Researcher: A helical methionine, flanked by histidines, marks the site on our target, a ferrous iron transporter FeoA-like domain-containing protein from Acidobacteriota.

The target sequence is: MALSQLEIGKVGVVSTLDLPDDVQHHLMHMGFVPEARVIALRRAPAGDPTVYAIDGLEIALRRDTACSIHIRRASDDLEGQP

The starting antibody Fv is: VH: EVQLQESGPSLVKPSQTLSLTCSVTGDSISLHTWSWIRKFPGNKLEYMGYINDSGSTAYHPSLKSRISITRDTSKNQHYLQLSSVTTEDTATYYCANQYKGYWGEGTLVTVSA VL: DIVLTQSPATLSVTPGDSVSLSCRASQSVSLYLHWYQQKSHESPRLLIKYASILQSGIPSRFSGSGSGTDFTLSINSVETEDFGMYFCQQTRTNPYTFGGGTKLEIK

In silico complex, binder last:
Amino acid sequence: MALSQLEIGKVGVVSTLDLPDDVQHHLMHMGFVPEARVIALRRAPAGDPTVYAIDGLEIALRRDTACSIHIRRASDDLEGQP
Amino acid sequence: EVQLQESGPSLVKPSQTLSLTCSVTGDSISLHTWSWIRKFPGNKLEYMGYINDSGSTAYHPSLKSRISITRDTSKNQHYLQLSSVTTEDTATYYCANQYKGYWGEGTLVTVSA
Amino acid sequence: DIVLTQSPATLSVTPGDSVSLSCRASQSVSLYLHWYQQKSHESPRLLIKYASILQSGIPSRFSGSGSGTDFTLSINSVETEDFGMYFCQQTRTNPYTFGGGTKLEIK
Repeated sequence: MALSQLEIGKVGVVSTLDLPDDVQHHLMHMGFVPEARVIALRRAPAGDPTVYAIDGLEIALRRDTACSIHIRRASDDLEGQP
Repeated sequence: EVQLQESGPSLVKPSQTLSLTCSVTGDSISLHTWSWIRKFPGNKLEYMGYINDSGSTAYHPSLKSRISITRDTSKNQHYLQLSSVTTEDTATYYCANQYKGYWGEGTLVTVSA
Repeated sequence: DIVLTQSPATLSVTPGDSVSLSCRASQSVSLYLHWYQQKSHESPRLLIKYASILQSGIPSRFSGSGSGTDFTLSINSVETEDFGMYFCQQTRTNPYTFGGGTKLEIK
């Protein structure tokens, strides 16, 4: 799924970035690399941008960027829940 | 601080199953992808496969028929099983979290009659 | 499988020299190329991830560059602790593969 589809309060895990190399490198330097955990924190009143927590930082991304960051949803496969 | 420790027998006979445990302290294994890598005599490294946070696995195609990577989240351990070993499976085996750059110390496994 | 060819196989230098190690992929790996150091009887140590991103805790004298098929690890002013083996690894295509290594040794 795309990062732009991650609901507020939910956790995703980055899988791939489908972006030009220089943009991809910039996002990677901010912590958006495969296996990074990302949380959608809040969305601006107009519905864009969304603020994400990643690598101890809060980063605002517009939907047109976030839609090119591919993730898988976390938490559905955790074991040991009471 | 996250630490990884491989354990298991150092000697395995041909045709048997090699079984190794990776014990992880300082982090929950259910939140990460964990890999097995081996280093052959002569300094050749081979990526064997992984188990991700959802429990899904991917394996090196040449090992797919003989390899199993599993986990027990209650013990915070993940496991390597490699069946039908030959002397060509003699190597130092590492468990790792490549995303974070954490590696175990490695354990030498010798396959010999 | 993607073959990673590292050159030179051995590099003999004096501490204080600056050096470059090459890794060439048989087909494009984009930015999915990583550099490791391994000293005798130690585990691999991640130096550079995704071609050019310095791993936390690694000295700034290490740097990486390249994309696609041609990659370089640079060490500016080699220190005595830097001698050992250096491997590149690609993680774009399964199976993930390592290069054959470059030995950095004292002259």

How do they meet?

Modeller: Every structure and binding effect here is computed, not measured. H: and L: mark the binder's heavy and light chains, target residues have no prefix, and numbering is sequential along each chain.

That methionine, M28, lies against L:L31, L:Y50 and L:I53. H:Y99 covers V33, E35 and A36, H:T33 hydrogen-bonds to E35, and H:D53 forms a salt bridge with R72.

Researcher: Weaker or stronger: the binder with H:S30->F + L:Y50->S?

Modeller: Far weaker, by prediction. H:S30 only grazes L78, whereas L:Y50 in CDR-L2 rests against M28, V33 and P34. Serine probably leaves that nonpolar patch uncovered, but the design cannot be placed reliably, and either replacement could contribute.

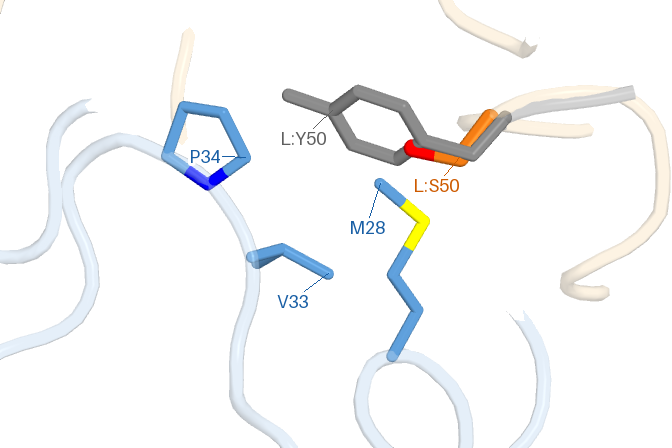
L:Y50->S is overlaid on the earlier pose, with the old side chain gray, the new one orange, and target residues M28, V33 and P34 blue. Dashes in these pictures mark polar contacts in a single prediction; a bond that most other predictions lack is treated as absent in the text.

Researcher: If L:Y50->G + L:I53->R were made, would you call the result stronger or weaker?

Modeller: Much weaker in the model, with no dependable binding geometry. Glycine removes the ring, while arginine puts a charge where isoleucine meets M28 and H29. Both plausibly erode the hydrophobic cover over M28.

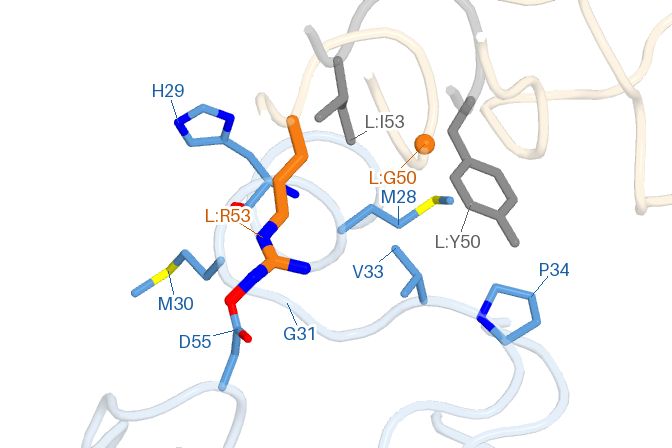
L:Y50->G + L:I53->R is shown with M28, H29, V33 and P34.

Researcher: Suppose the incumbent, still the starting design, acquires H:D53->E + H:S54->K. Which way does binding move?

Modeller: Upward, the prediction says, making this the incumbent. In CDR-H2, the longer H:E53 keeps the R72 salt bridge and reaches V13, though it remains near the like-charged E35. H:K54 hydrogen-bonds to the R73 backbone, where serine has no steady contact. H:N52 loosens against R72. Either replacement could supply the gain.

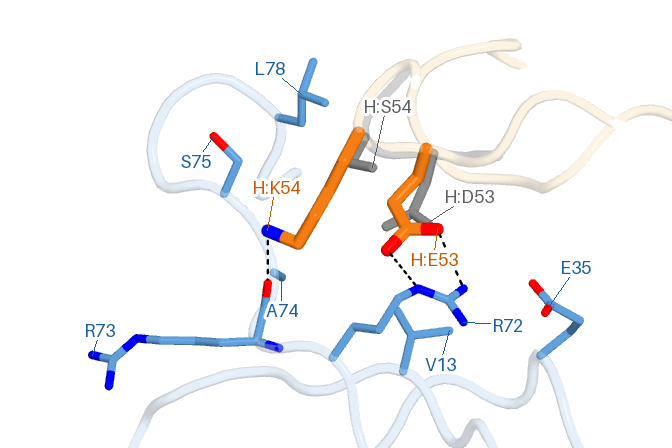
H:D53->E + H:S54->K is shown with V13, E35, R72 and R73.

Researcher: Weaker or stronger with H:E53->D + H:Y99->S?

Modeller: Predicted binding is far weaker, and no trustworthy placement emerges. Aspartate probably gives up V13, and serine in CDR-H3 is too small to reproduce the tyrosine's spread across V33, E35 and A36.

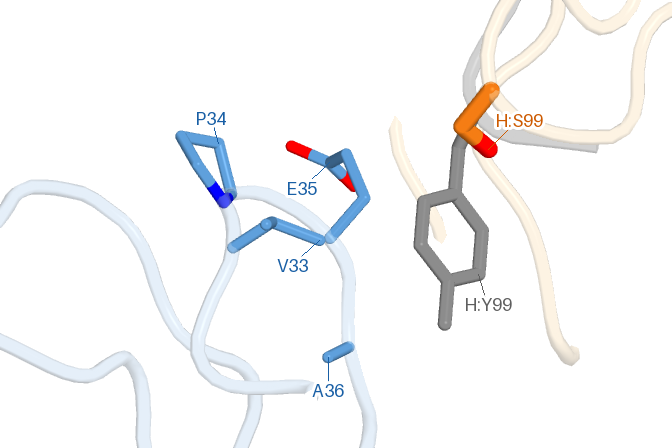
H:Y99->S is overlaid on the earlier pose beside V33, P34, E35 and A36.

Researcher: Would you call the result of H:N52->G + L:S52->R a stronger or weaker binder?

Modeller: A much weaker one, as modelled. H:N52 only brushes R72, and L:S52 hydrogen-bonds to H25. Arginine may crowd that histidine, and glycine may loosen CDR-H2, but the new contacts are unresolved.

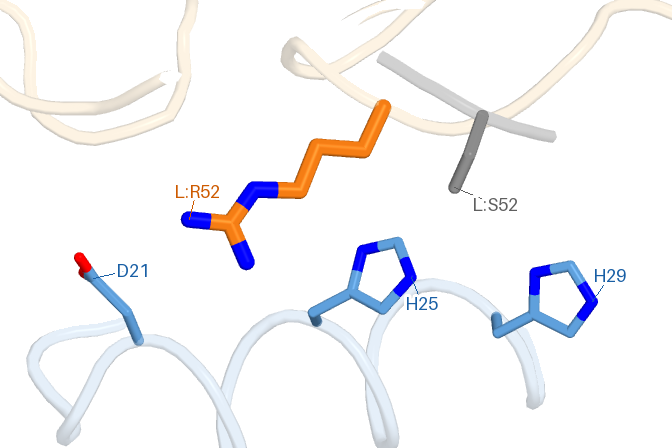
L:S52->R is shown with D21, H25 and H29.

Researcher: If the incumbent takes on H:E53->D + H:Y99->E, where does binding go?

Modeller: Sharply downward in the prediction, without a settled pose. Besides shortening the acid that reaches V13, this trades an aromatic ring for a negative charge beside E35, which could repel it.

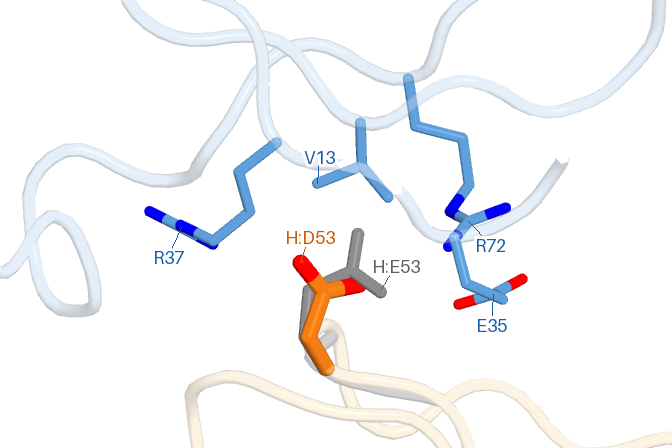
H:E53->D is overlaid on the earlier pose near V13, E35, R37 and R72.

Researcher: Weaker or stronger: the design with H:N52->G + H:E53->D?

Modeller: Far weaker, computationally, with no reliable placement. Both positions face R72, but the contacts explain little: the asparagine's touch is light, and aspartate makes the salt bridge in the starting design. Added loop flexibility from glycine is one possibility.

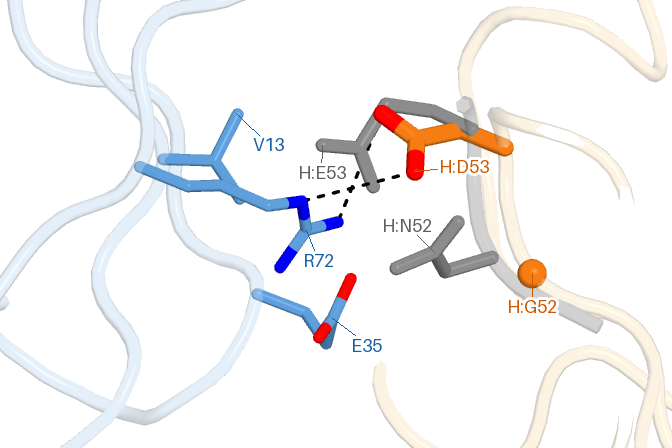
H:N52->G + H:E53->D is shown with V13, E35 and R72.

Researcher: With H:E53->Y + L:I53->T made, is the result stronger or weaker?

Modeller: It is expected to be much weaker, and its orientation is uncertain. Tyrosine cannot keep the salt bridge to R72, and threonine offers M28 and H29 less nonpolar surface than isoleucine. Either loss might matter.

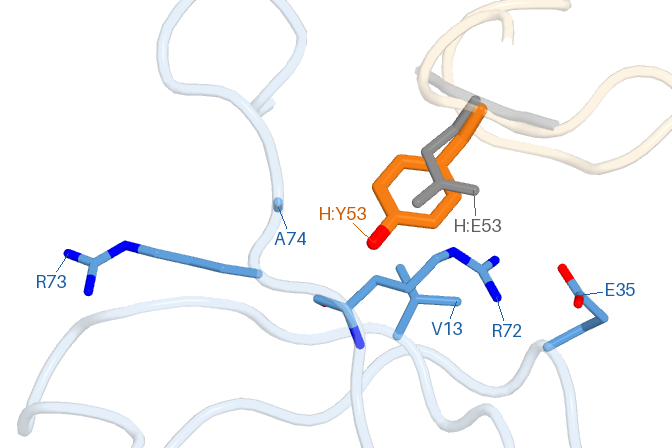
H:E53->Y is overlaid on the earlier pose beside V13, E35 and R72.

Researcher: Imagine the incumbent with H:Y99->K + L:Y50->I. Which direction does binding take?

Modeller: Steeply downward, by prediction, leaving no convincing complex. Both tyrosines bordering V33 disappear together. Flexible lysine and branched isoleucine presumably substitute poorly for their flat rings.

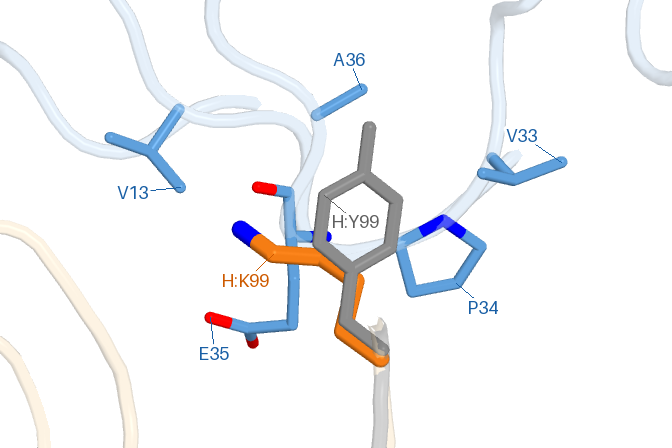
H:Y99->K is overlaid on the earlier pose near V33, P34, E35 and A36.

Researcher: Weaker or stronger with H:K54->S + H:Y99->E?

Modeller: Far weaker in the model, which cannot position it with confidence. Serine probably forfeits the bond to the R73 backbone, while glutamate again replaces the ring beside E35. This time the drop comes with H:E53 intact.

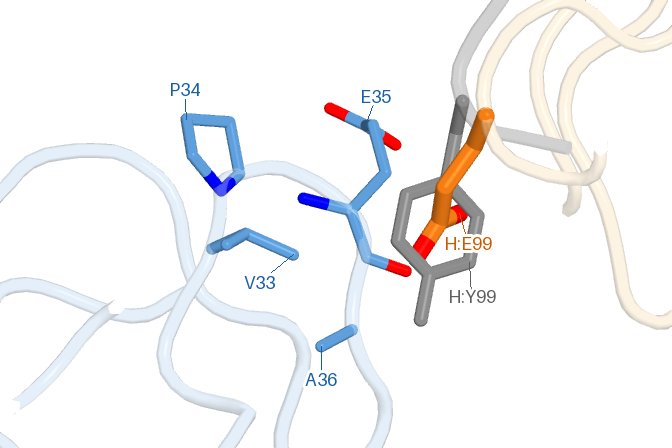
H:Y99->E is shown with V33, P34, E35 and A36.

Researcher: Would H:K54->Q + L:S52->N make a stronger or weaker binder?

Modeller: Stronger, as predicted, and it becomes the incumbent. H:Q54 lies against R72 instead of bonding to the R73 backbone. L:N52 hydrogen-bonds to both H25 and H29, where serine reaches only H25; an amide can donate and accept, which suits histidines. Elsewhere, H:L31 gains contact with L78, and the L:Y50 backbone bonds to H25. Neither replacement earns the credit alone.

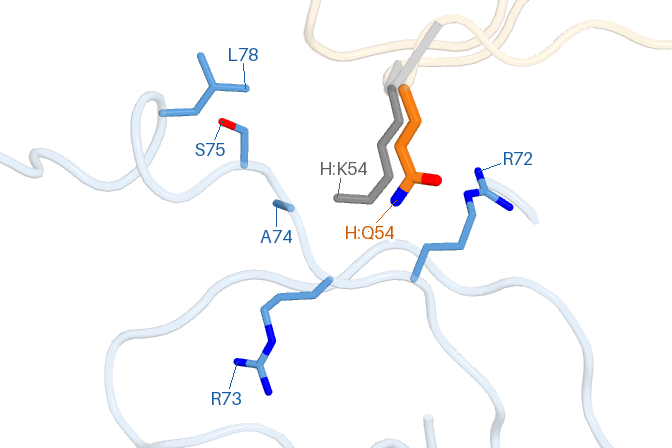
H:K54->Q is shown with R72, R73 and L78.

Researcher: If this incumbent acquires H:E53->D + L:Y50->F, which way does binding move?

Modeller: A long way down, computationally. Aspartate keeps R72 but loses V13. Phenylalanine still covers M28, V33 and P34, but its backbone no longer bonds to H25. H:Y99 shifts from V33 and A36 toward P34, and H:L31 stops nestling against R37, although L:S30 and L:L31 pick up Q24. Two conservative replacements seem to shift the whole interface.

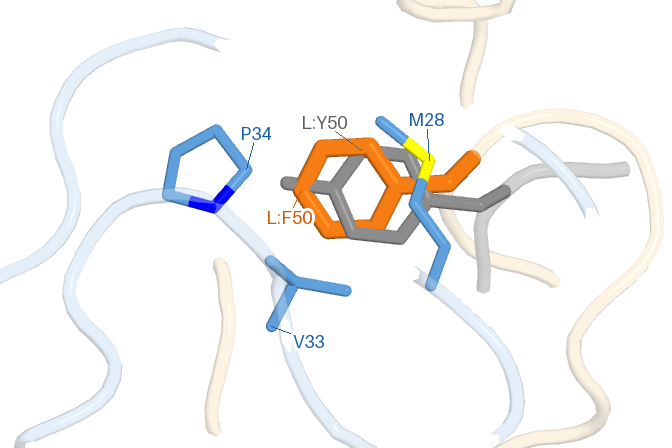
L:Y50->F is shown with M28, V33 and P34.

Researcher: Weaker or stronger: the binder with H:Q54->S + L:N52->S?

Modeller: Weaker, by prediction. Restoring the serines removes their positions' contacts with R72 and H29. The L:Y50 backbone bond to H25 and the fit of H:L31 against R37 also go, while L:L31 gains Q24. Serine seems too short at one or both positions.

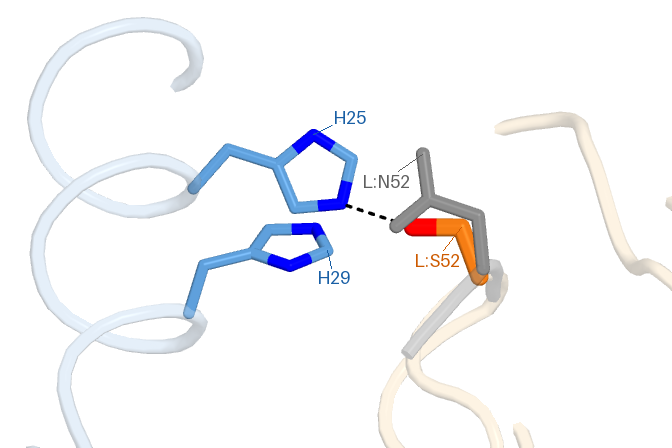
L:N52->S is shown with H25 and H29.

Researcher: If H:E53->D + H:Y99->Q were made, would you call that stronger or weaker?

Modeller: Much weaker as modelled, with no credible pose. Glutamine is neutral, so repulsion from E35 cannot explain every H:Y99 result. Losing the ring over V33 and A36 fits them all, though each design carries a second replacement.

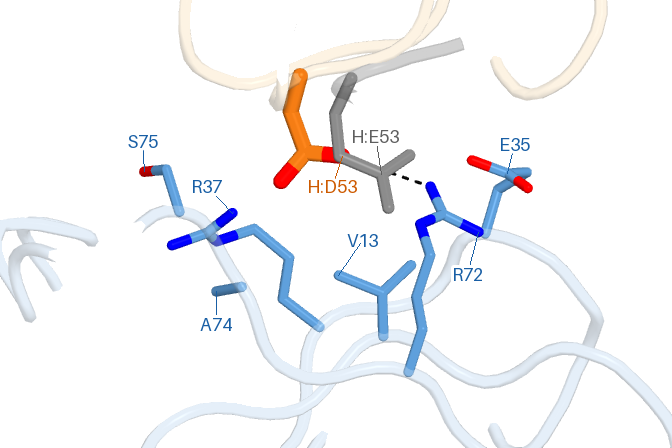
H:E53->D is shown with V13, E35, R37 and R72.

Researcher: Give the incumbent L:L31->F + L:Y32->H. Where does binding head?

Modeller: Downward, the model suggests. In CDR-L1, phenylalanine extends the leucine's H25 contact to D21, Q24 and M28. However, L:Y32 hydrogen-bonds to Q24 and leans on M28, and histidine merely skims both. That loss may outweigh the added surface.

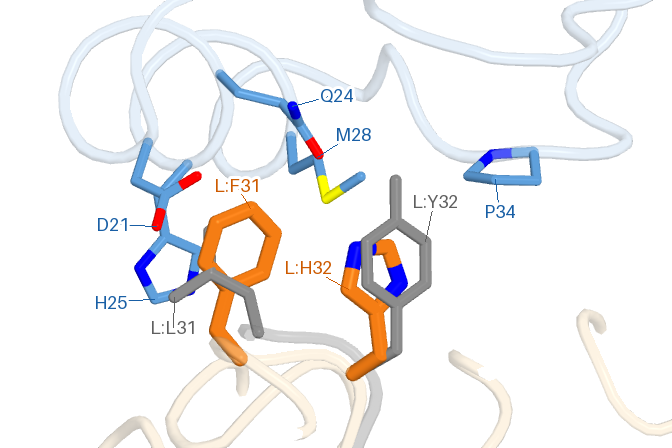
L:L31->F + L:Y32->H is shown with D21, Q24, H25 and M28.

Researcher: Weaker or stronger with H:S30->I + H:L31->W?

Modeller: Far weaker, in the prediction. In CDR-H1, isoleucine grazes L78 just as serine does. Tryptophan still meets R37 and L78, but the hydrogen bond from the H:L31 backbone to R37 is gone. Extra bulk may displace the loop, though the contacts hardly explain so large a drop.

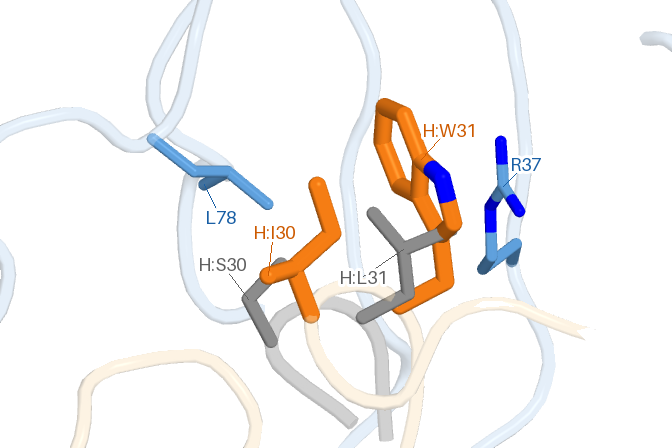
H:S30->I + H:L31->W is shown with R37 and L78.

Researcher: Which design is best overall?

Modeller: The one carrying H:D53->E + H:S54->Q + L:S52->N relative to the start. It is predicted to bind far better than the starting design, with moderate confidence in its interface.

Its sequence is: VH: EVQLQESGPSLVKPSQTLSLTCSVTGDSISLHTWSWIRKFPGNKLEYMGYINEQGSTAYHPSLKSRISITRDTSKNQHYLQLSSVTTEDTATYYCANQYKGYWGEGTLVTVSA VL: DIVLTQSPATLSVTPGDSVSLSCRASQSVSLYLHWYQQKSHESPRLLIKYANILQSGIPSRFSGSGSGTDFTLSINSVETEDFGMYFCQQTRTNPYTFGGGTKLEIK

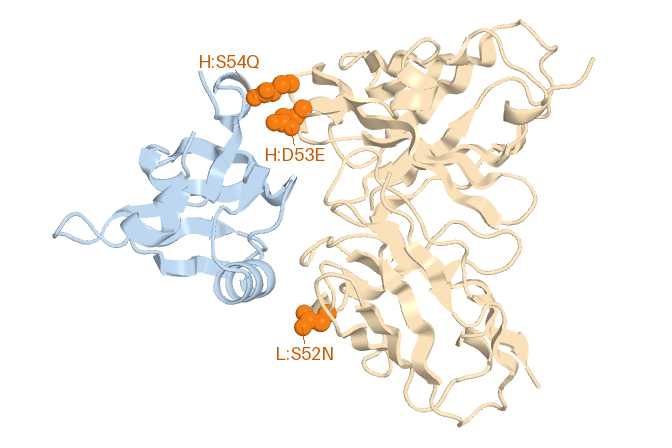
The final complex shows the target in pale blue and the binder in pale orange, with side chains that differ from the start as orange spheres.

Researcher: What does this target want from a binder?

Modeller: The predictions favor tyrosines at H:Y99 and L:Y50 around V33, with L:Y32 and hydrophobic L:I53 helping to cover M28. They also favor polar side chains with enough reach: glutamate at H:E53 for R72 and V13, glutamine at H:Q54 against R72, and asparagine at L:N52 between H25 and H29. H:L31 supplies a medium-sized hydrophobe by R37 and L78, while H:T33, never varied, bonds to E35.

The predictions argue against replacing those tyrosines, shortening or removing the H:E53 acid, putting glycine at H:N52, introducing arginine beside the histidines, or enlarging the CDR-H1 side chains. Because all replacements come in pairs, each single-position preference remains an inference.